A lysine on a loop near the C-terminus stands out at this site on an Acinetobacter transcriptional regulator, offering both a positive charge and a long stem to pack against. The binder is a 123-residue nanobody, numbered sequentially along its chain.

Target: MQSLKTGEQVKQDFIACGDTIHAWSVRNGFDPSEVYRVINGYNKATKGKGFLIAVALGMKAKPAHNAKNSTIYPNFA

Starting nanobody: QVQLVESGGGLVQAGGSLRLSCAASGSISSINEMGWYRQAPGKERELVAAITSIGSTNYADSVKGRFTISRDNAKNTVYLQMNSLKPEDTAVYYCNFLKIRGGAYTGEAYDYWGKGTPVTVSS

The two are predicted to dock like this:
Amino acid sequence: MQSLKTGEQVKQDFIACGDTIHAWSVRNGFDPSEVYRVINGYNKATKGKGFLIAVALGMKAKPAHNAKNSTIYPNFA
Amino acid sequence: QVQLVESGGGLVQAGGSLRLSCAASGSISSINEMGWYRQAPGKERELVAAITSIGSTNYADSVKGRFTISRDNAKNTVYLQMNSLKPEDTAVYYCNFLKIRGGAYTGEAYDYWGKGTPVTVSS
Repeated sequence: MQSLKTGEQVKQDFIACGDTIHAWSVRNGFDPSEVYRVINGYNKATKGKGFLIAVALGMKAKPAHNAKNSTIYPNFA
Repeated sequence: QVQLVESGGGLVQAGGSLRLSCAASGSISSINEMGWYRQAPGKERELVAAITSIGSTNYADSVKGRFTISRDNAKNTVYLQMNSLKPEDTAVYYCNFLKIRGGAYTGEAYDYWGKGTPVTVSS
């Protein structure tokens, strides 16, 4: 069983490392408003960019090999 | 071409410690998650520990309190400090880097894997 982060824990992680949600979002190529929606629970983050944001923040685990959306986990050698 | 290179594995007695390192051999930037997985003979590969770019960590229950993951963003290197090793920790340990890019439309994720470094813990 893995420990996944809640939105509140993610906010605390940003504070602890001295980064901001806005700066992190821009740096990773995400719209800050979309990232805030994921963190605050208004986006369930079950697919698409919301899911990728959640994985990047530690709120969702990346799927096991052979996940349903191959664009999330492409095999590069 | 990017390859991940693990180091620090080997043979150690139970109760001992090892420190694994993994670095990219090519140029790669903006790694969102770095992690360690392991695979013992006859078992599926399992997550051991992962760390995000904001320092959030995630550990398998079987290693909590004994293993510590850390990363050096400037060197694109991830470390796994393994203390209080048990024979059950015997496996090939694989480094994994996950790069996630926001795009204009859907975003993309890229998975990079190392070749693995064997760890054997004798009783």

All structures and effects here come from computation, with nothing measured at the bench. Initially, the target's lysine, K62, pairs with the nanobody's D111, while CDR3 covers target F30, L52 and A56, and CDR2 meets the helix bearing D13, F14 and C17.

## Round 1: L98→V, G102→M

Together, L98→V and G102→M are predicted to be damaging. In CDR3, L98 rests against target K62 and G102 shares a backbone hydrogen bond with target N28. The variant has no reliable pose, so the starting design remains the current lead.

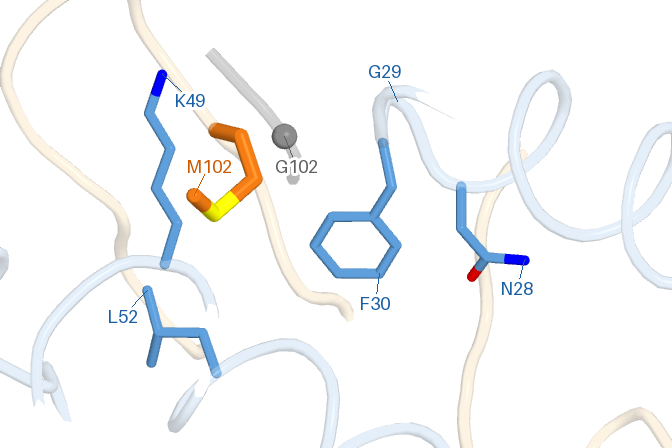
G102→M near target N28, F30 and K49, with the old side chain gray, the new one orange and target residues blue. Only one of the repeated predictions is pictured each time, with dashes for its possible hydrogen bonds; the description keeps to bonds found in a majority of the models.

## Round 2: N32→E, Y110→L

N32→E with Y110→L is also predicted to be damaging. N32 in CDR1 hydrogen-bonds to target N28, whereas Y110 only grazes the target. Disturbing that bond may matter, but the variant cannot be placed confidently.

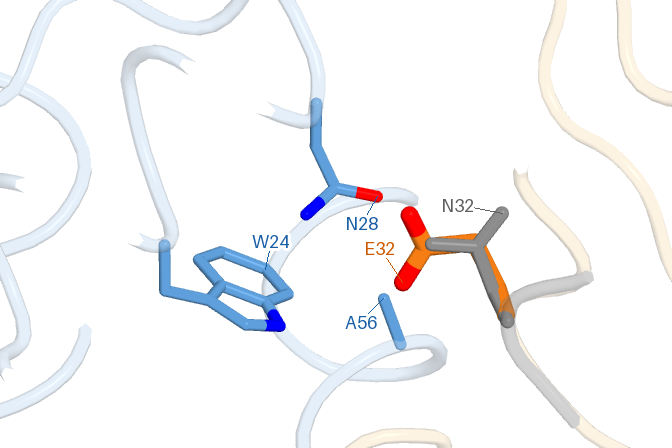
N32→E, overlaid on the earlier pose, near target W24, N28 and A56.

## Round 3: E33→R, L98→W, G107→A

The trio E33→R, L98→W and G107→A is predicted to be strongly advantageous. W98 keeps the contact with target K62 and extends over L52, V55 and A56, a hydrophobic patch suited to a broad ring. A107 settles against target F30 and K49 and forms a backbone bond with Y73. R33 packs on K62 despite their like charges. Added burial plausibly explains the gain, and all three enter the current lead.

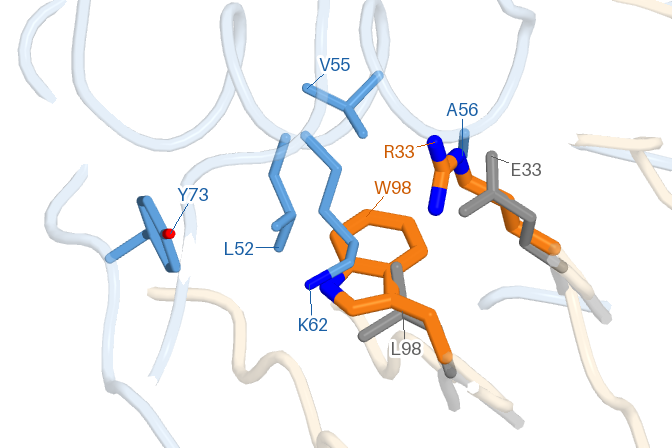
L98→W and E33→R beside target L52, V55, A56 and K62.

## Round 4: I54→D, T106→L

Combining I54→D and T106→L is predicted to be severely damaging, leaving no dependable pose. T106 lies against target I72, and I54 in CDR2 against D13, F14 and C17. An aspartate there would probably sacrifice hydrophobic packing and repel D13.

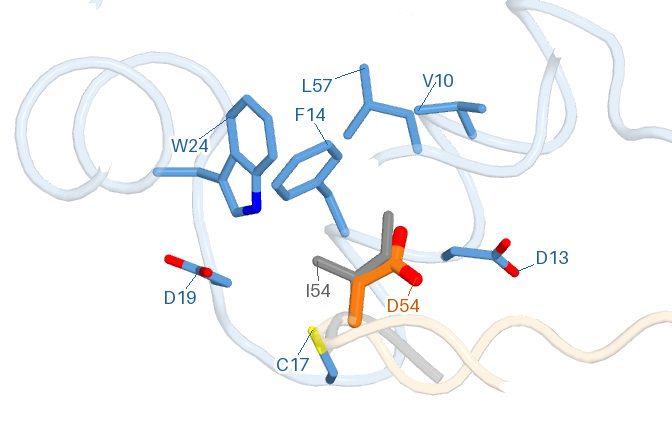
I54→D, overlaid on the earlier pose, near target D13, F14 and C17.

## Round 5: N96→D, D111→Y

The predicted effect of N96→D plus D111→Y is damaging. D96 gains a salt bridge to target K62, while Y111 trades its own for packing on K62 and a backbone bond with N69. The new bridge may not compensate for the old one.

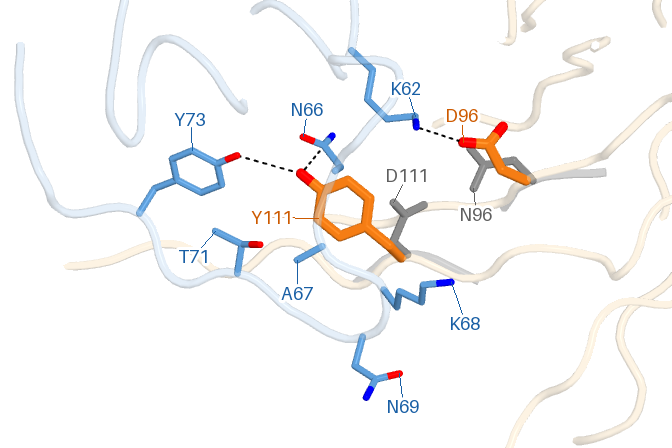
D111→Y and N96→D around target K62 and N69.

## Round 6: R33→K, Y59→S

R33→K and Y59→S are jointly predicted to be damaging. K33 hydrogen-bonds to the backbone of target V55 but gives up the arginine's packing on K62, a possible cost. S59, like the tyrosine, merely brushes the target's N-terminus.

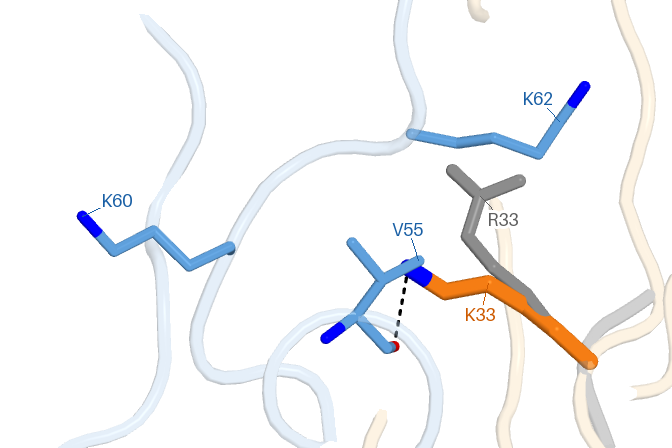
R33→K near target V55 and K62.

## Round 7: Y59→D, A104→I

Y59→D paired with A104→I is predicted to be advantageous, and both join the current lead. Two marginal positions now hydrogen-bond through their backbones: D59 to target S3, and I104 to target K49 and N75. The nanobody's N58 also engages target S3 and G58. The benefit may come from better-seated loops more than from the side chains themselves.

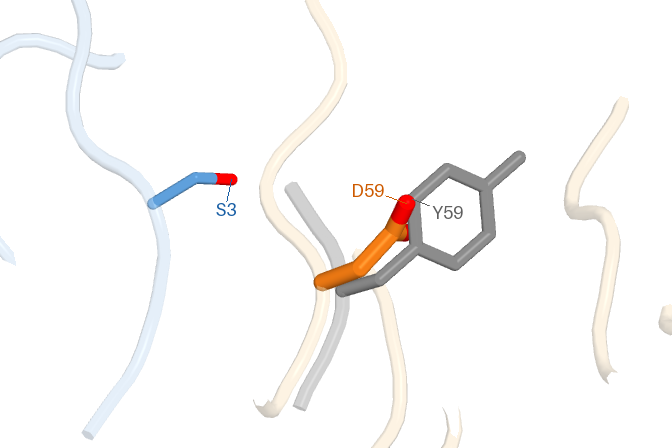
Y59→D beside target S3.

## Round 8: T52→V, G102→E

T52→V with G102→E is predicted to be damaging. V52 extends its packing from target L57 to A56, and E102 replaces the backbone bond to target N28 with a salt bridge to K49. However, the pose shifts, and the nanobody's N58, D59 and I100 each lose an interaction, apparently outweighing the gains.

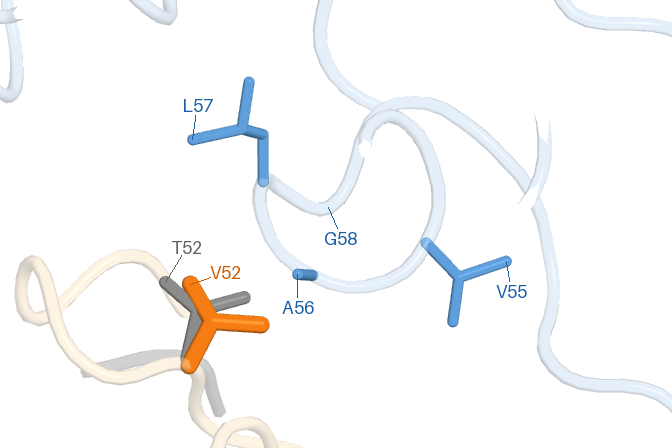
T52→V next to target A56 and L57.

## Round 9: R33→N, G102→Y, I104→L

R33→N, G102→Y and I104→L together are predicted to be severely damaging. N33 leaves target K62 for V55 and A56. Y102 covers target G29, F30 and K49 but forfeits the N28 bond, and L104 holds K49 while releasing N75. CDR2 also loses hydrogen bonds to target S3 and G58, suggesting that the disturbance spreads across the interface.

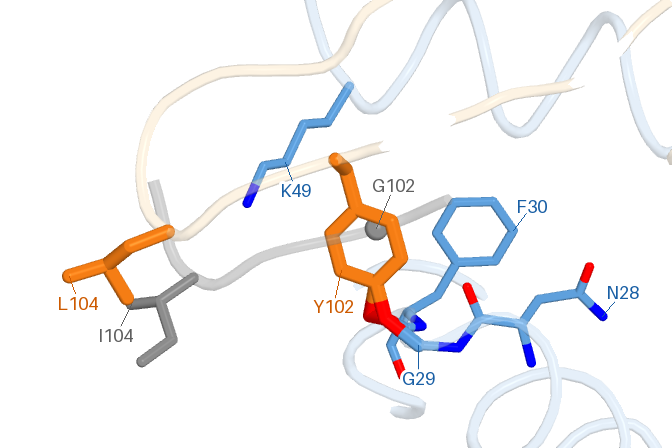
G102→Y and I104→L near target N28, G29, F30 and K49.

## Round 10: S56→I, R101→G

For S56→I with R101→G, the prediction is severely damaging, with no trustworthy pose. S56 in CDR2 sits against target K5 and hydrogen-bonds to D13, which an isoleucine side chain cannot do. R101 hardly reaches the target, though glycine could loosen CDR3.

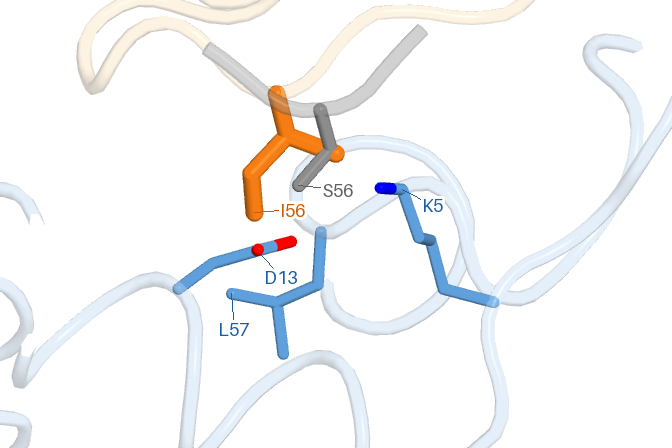
S56→I near target K5, D13 and L57.

## Round 11: S53→D, N96→D

S53→D and N96→D are predicted to be advantageous together, and the current lead takes both. D53 turns a glancing contact with target W24 into a hydrogen bond, presumably accepting from the indole NH. D96 again bridges to target K62, this time with D111 still present, so the lysine has acidic partners at both positions.

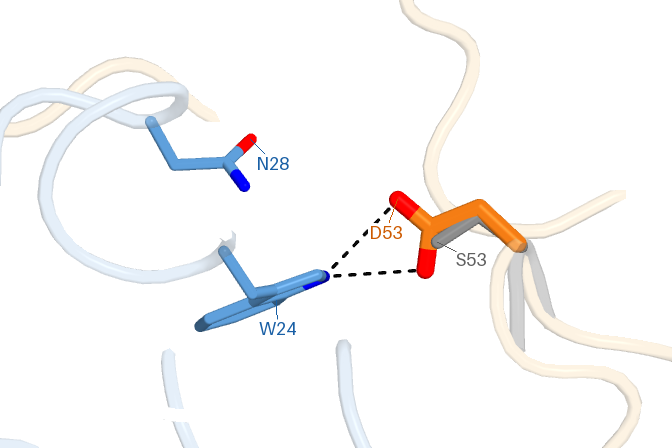
S53→D beside target W24 and N28.

## Round 12: D96→E, Y112→V

The pair D96→E and Y112→V is predicted to be damaging. E96 keeps the salt bridge and adds packing on target K62, while V112 skims target S70 from a position that had no steady contact. These contacts do not explain the decline.

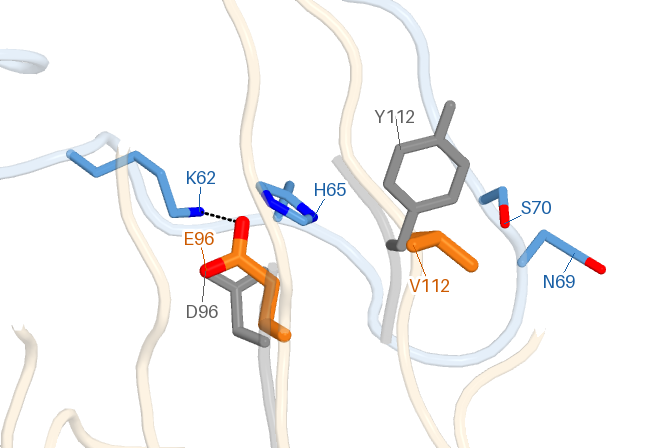
D96→E and Y112→V near target K62 and S70.

## Round 13: S56→D, G102→N

S56→D alongside G102→N is predicted to be severely damaging, and no credible pose emerges. Aspartate would put a negative charge beside target D13, serine's former partner. Asparagine may hinder the backbone shape that lets G102 reach target N28.

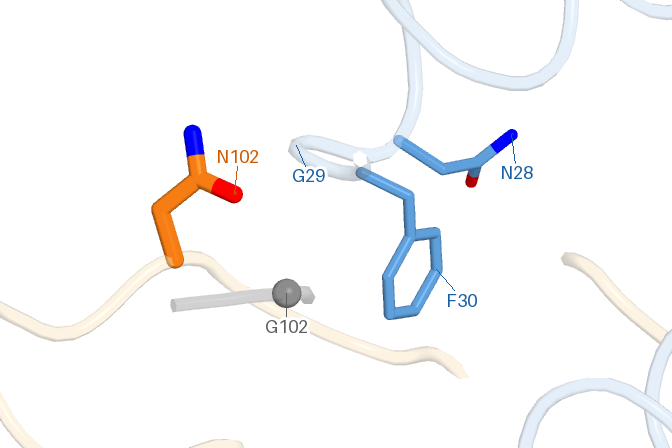
G102→N, overlaid on the earlier pose, near target N28, G29 and F30.

## Round 14: D59→Y, I100→F, A107→G

D59→Y, I100→F and A107→G are predicted to be tolerated, a neutral result that leaves the current lead unchanged. F100 retains isoleucine's contacts and adds target W24, N28 and I53. Y59 keeps part of the backbone bonding to target S3, and G107 swaps packing on target F30 for a bond to N75. The nanobody's G102 and G103 lose their hydrogen bonds, perhaps cancelling the wider packing.

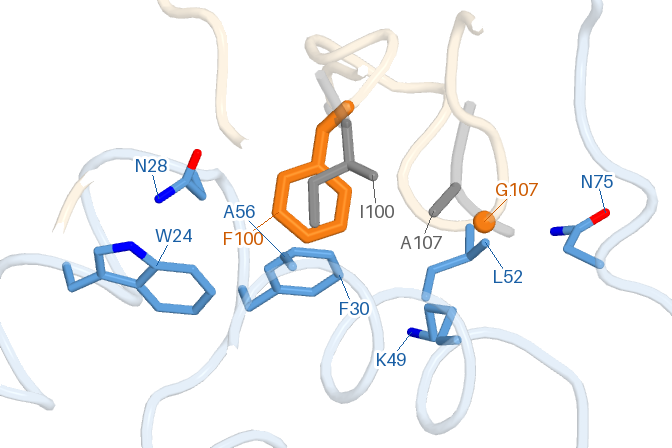
I100→F and A107→G among target W24, F30, L52, A56 and N75.

## Round 15: S56→A, D59→L, Y110→R

S56→A, D59→L and Y110→R are collectively predicted to be severely damaging, without a convincing pose. Alanine lacks the hydroxyl that bonds to target D13, and leucine may unsettle the backbone contact with target S3. Y110 has no stable contact to lose.

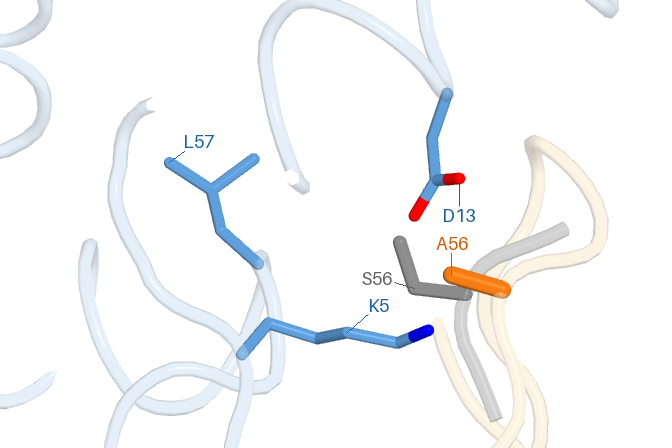
S56→A, overlaid on the earlier pose, near target K5, D13 and L57.

## Round 16: D59→N, D111→T

D59→N combined with D111→T is predicted to be damaging. N59 preserves only part of the bonding to target S3, and T111 exchanges the K62 salt bridge for a backbone bond with target N69. Other CDR3 contacts come and go. As in round 5, the lost charge pair is a likely contributor.

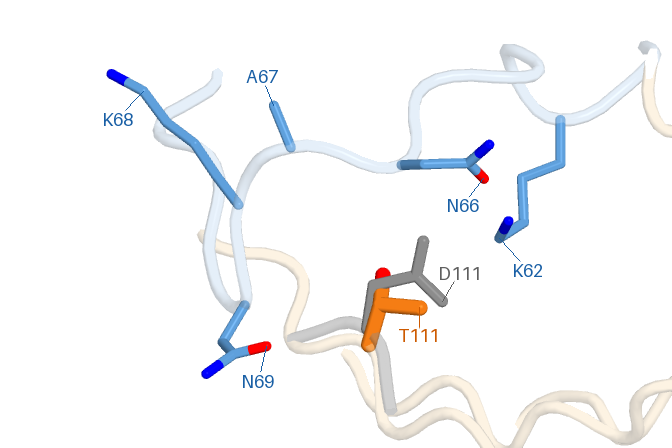
D111→T near target K62 and N69.

## What the target favors

The best design is the lead from round 11, carrying E33→R, S53→D, Y59→D, N96→D, L98→W, A104→I and G107→A. It is predicted to be far better than the start, with a confidently modelled interface.

Final nanobody: QVQLVESGGGLVQAGGSLRLSCAASGSISSINRMGWYRQAPGKERELVAAITDIGSTNDADSVKGRFTISRDNAKNTVYLQMNSLKPEDTAVYYCDFWKIRGGIYTAEAYDYWGKGTPVTVSS

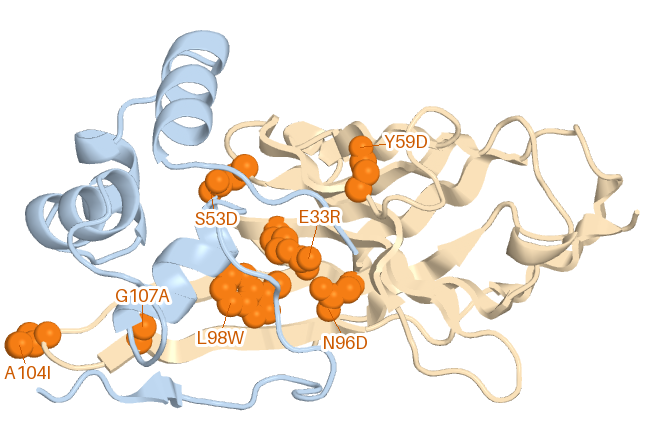
The final complex, with the target pale blue, the nanobody pale orange and mutated side chains as orange spheres.

No mutation was tested alone, so individual preferences are inferences. The predictions favor surrounding target K62 with the nanobody's D96 and D111 for charge, and R33, Y37 and W98 for packing. The target's F30, L52, V55 and A56 suit large hydrophobic side chains: tryptophan at 98 and isoleucine, or possibly phenylalanine, at 100, with a small A107 alongside.

In CDR2, they favor hydrophobic I54 against target F14 and C17, the S56 hydroxyl toward D13, and an acceptor at 53 for W24. The nanobody's N32 holds target N28, while backbone bonds from D59, G102, G103, I104 and A109 secure the edges.

The predictions argue against placing acids near target D13, removing the charge at nanobody position 111, or replacing S56 or G102. Every variant that did so fell behind, even when it gained new contacts.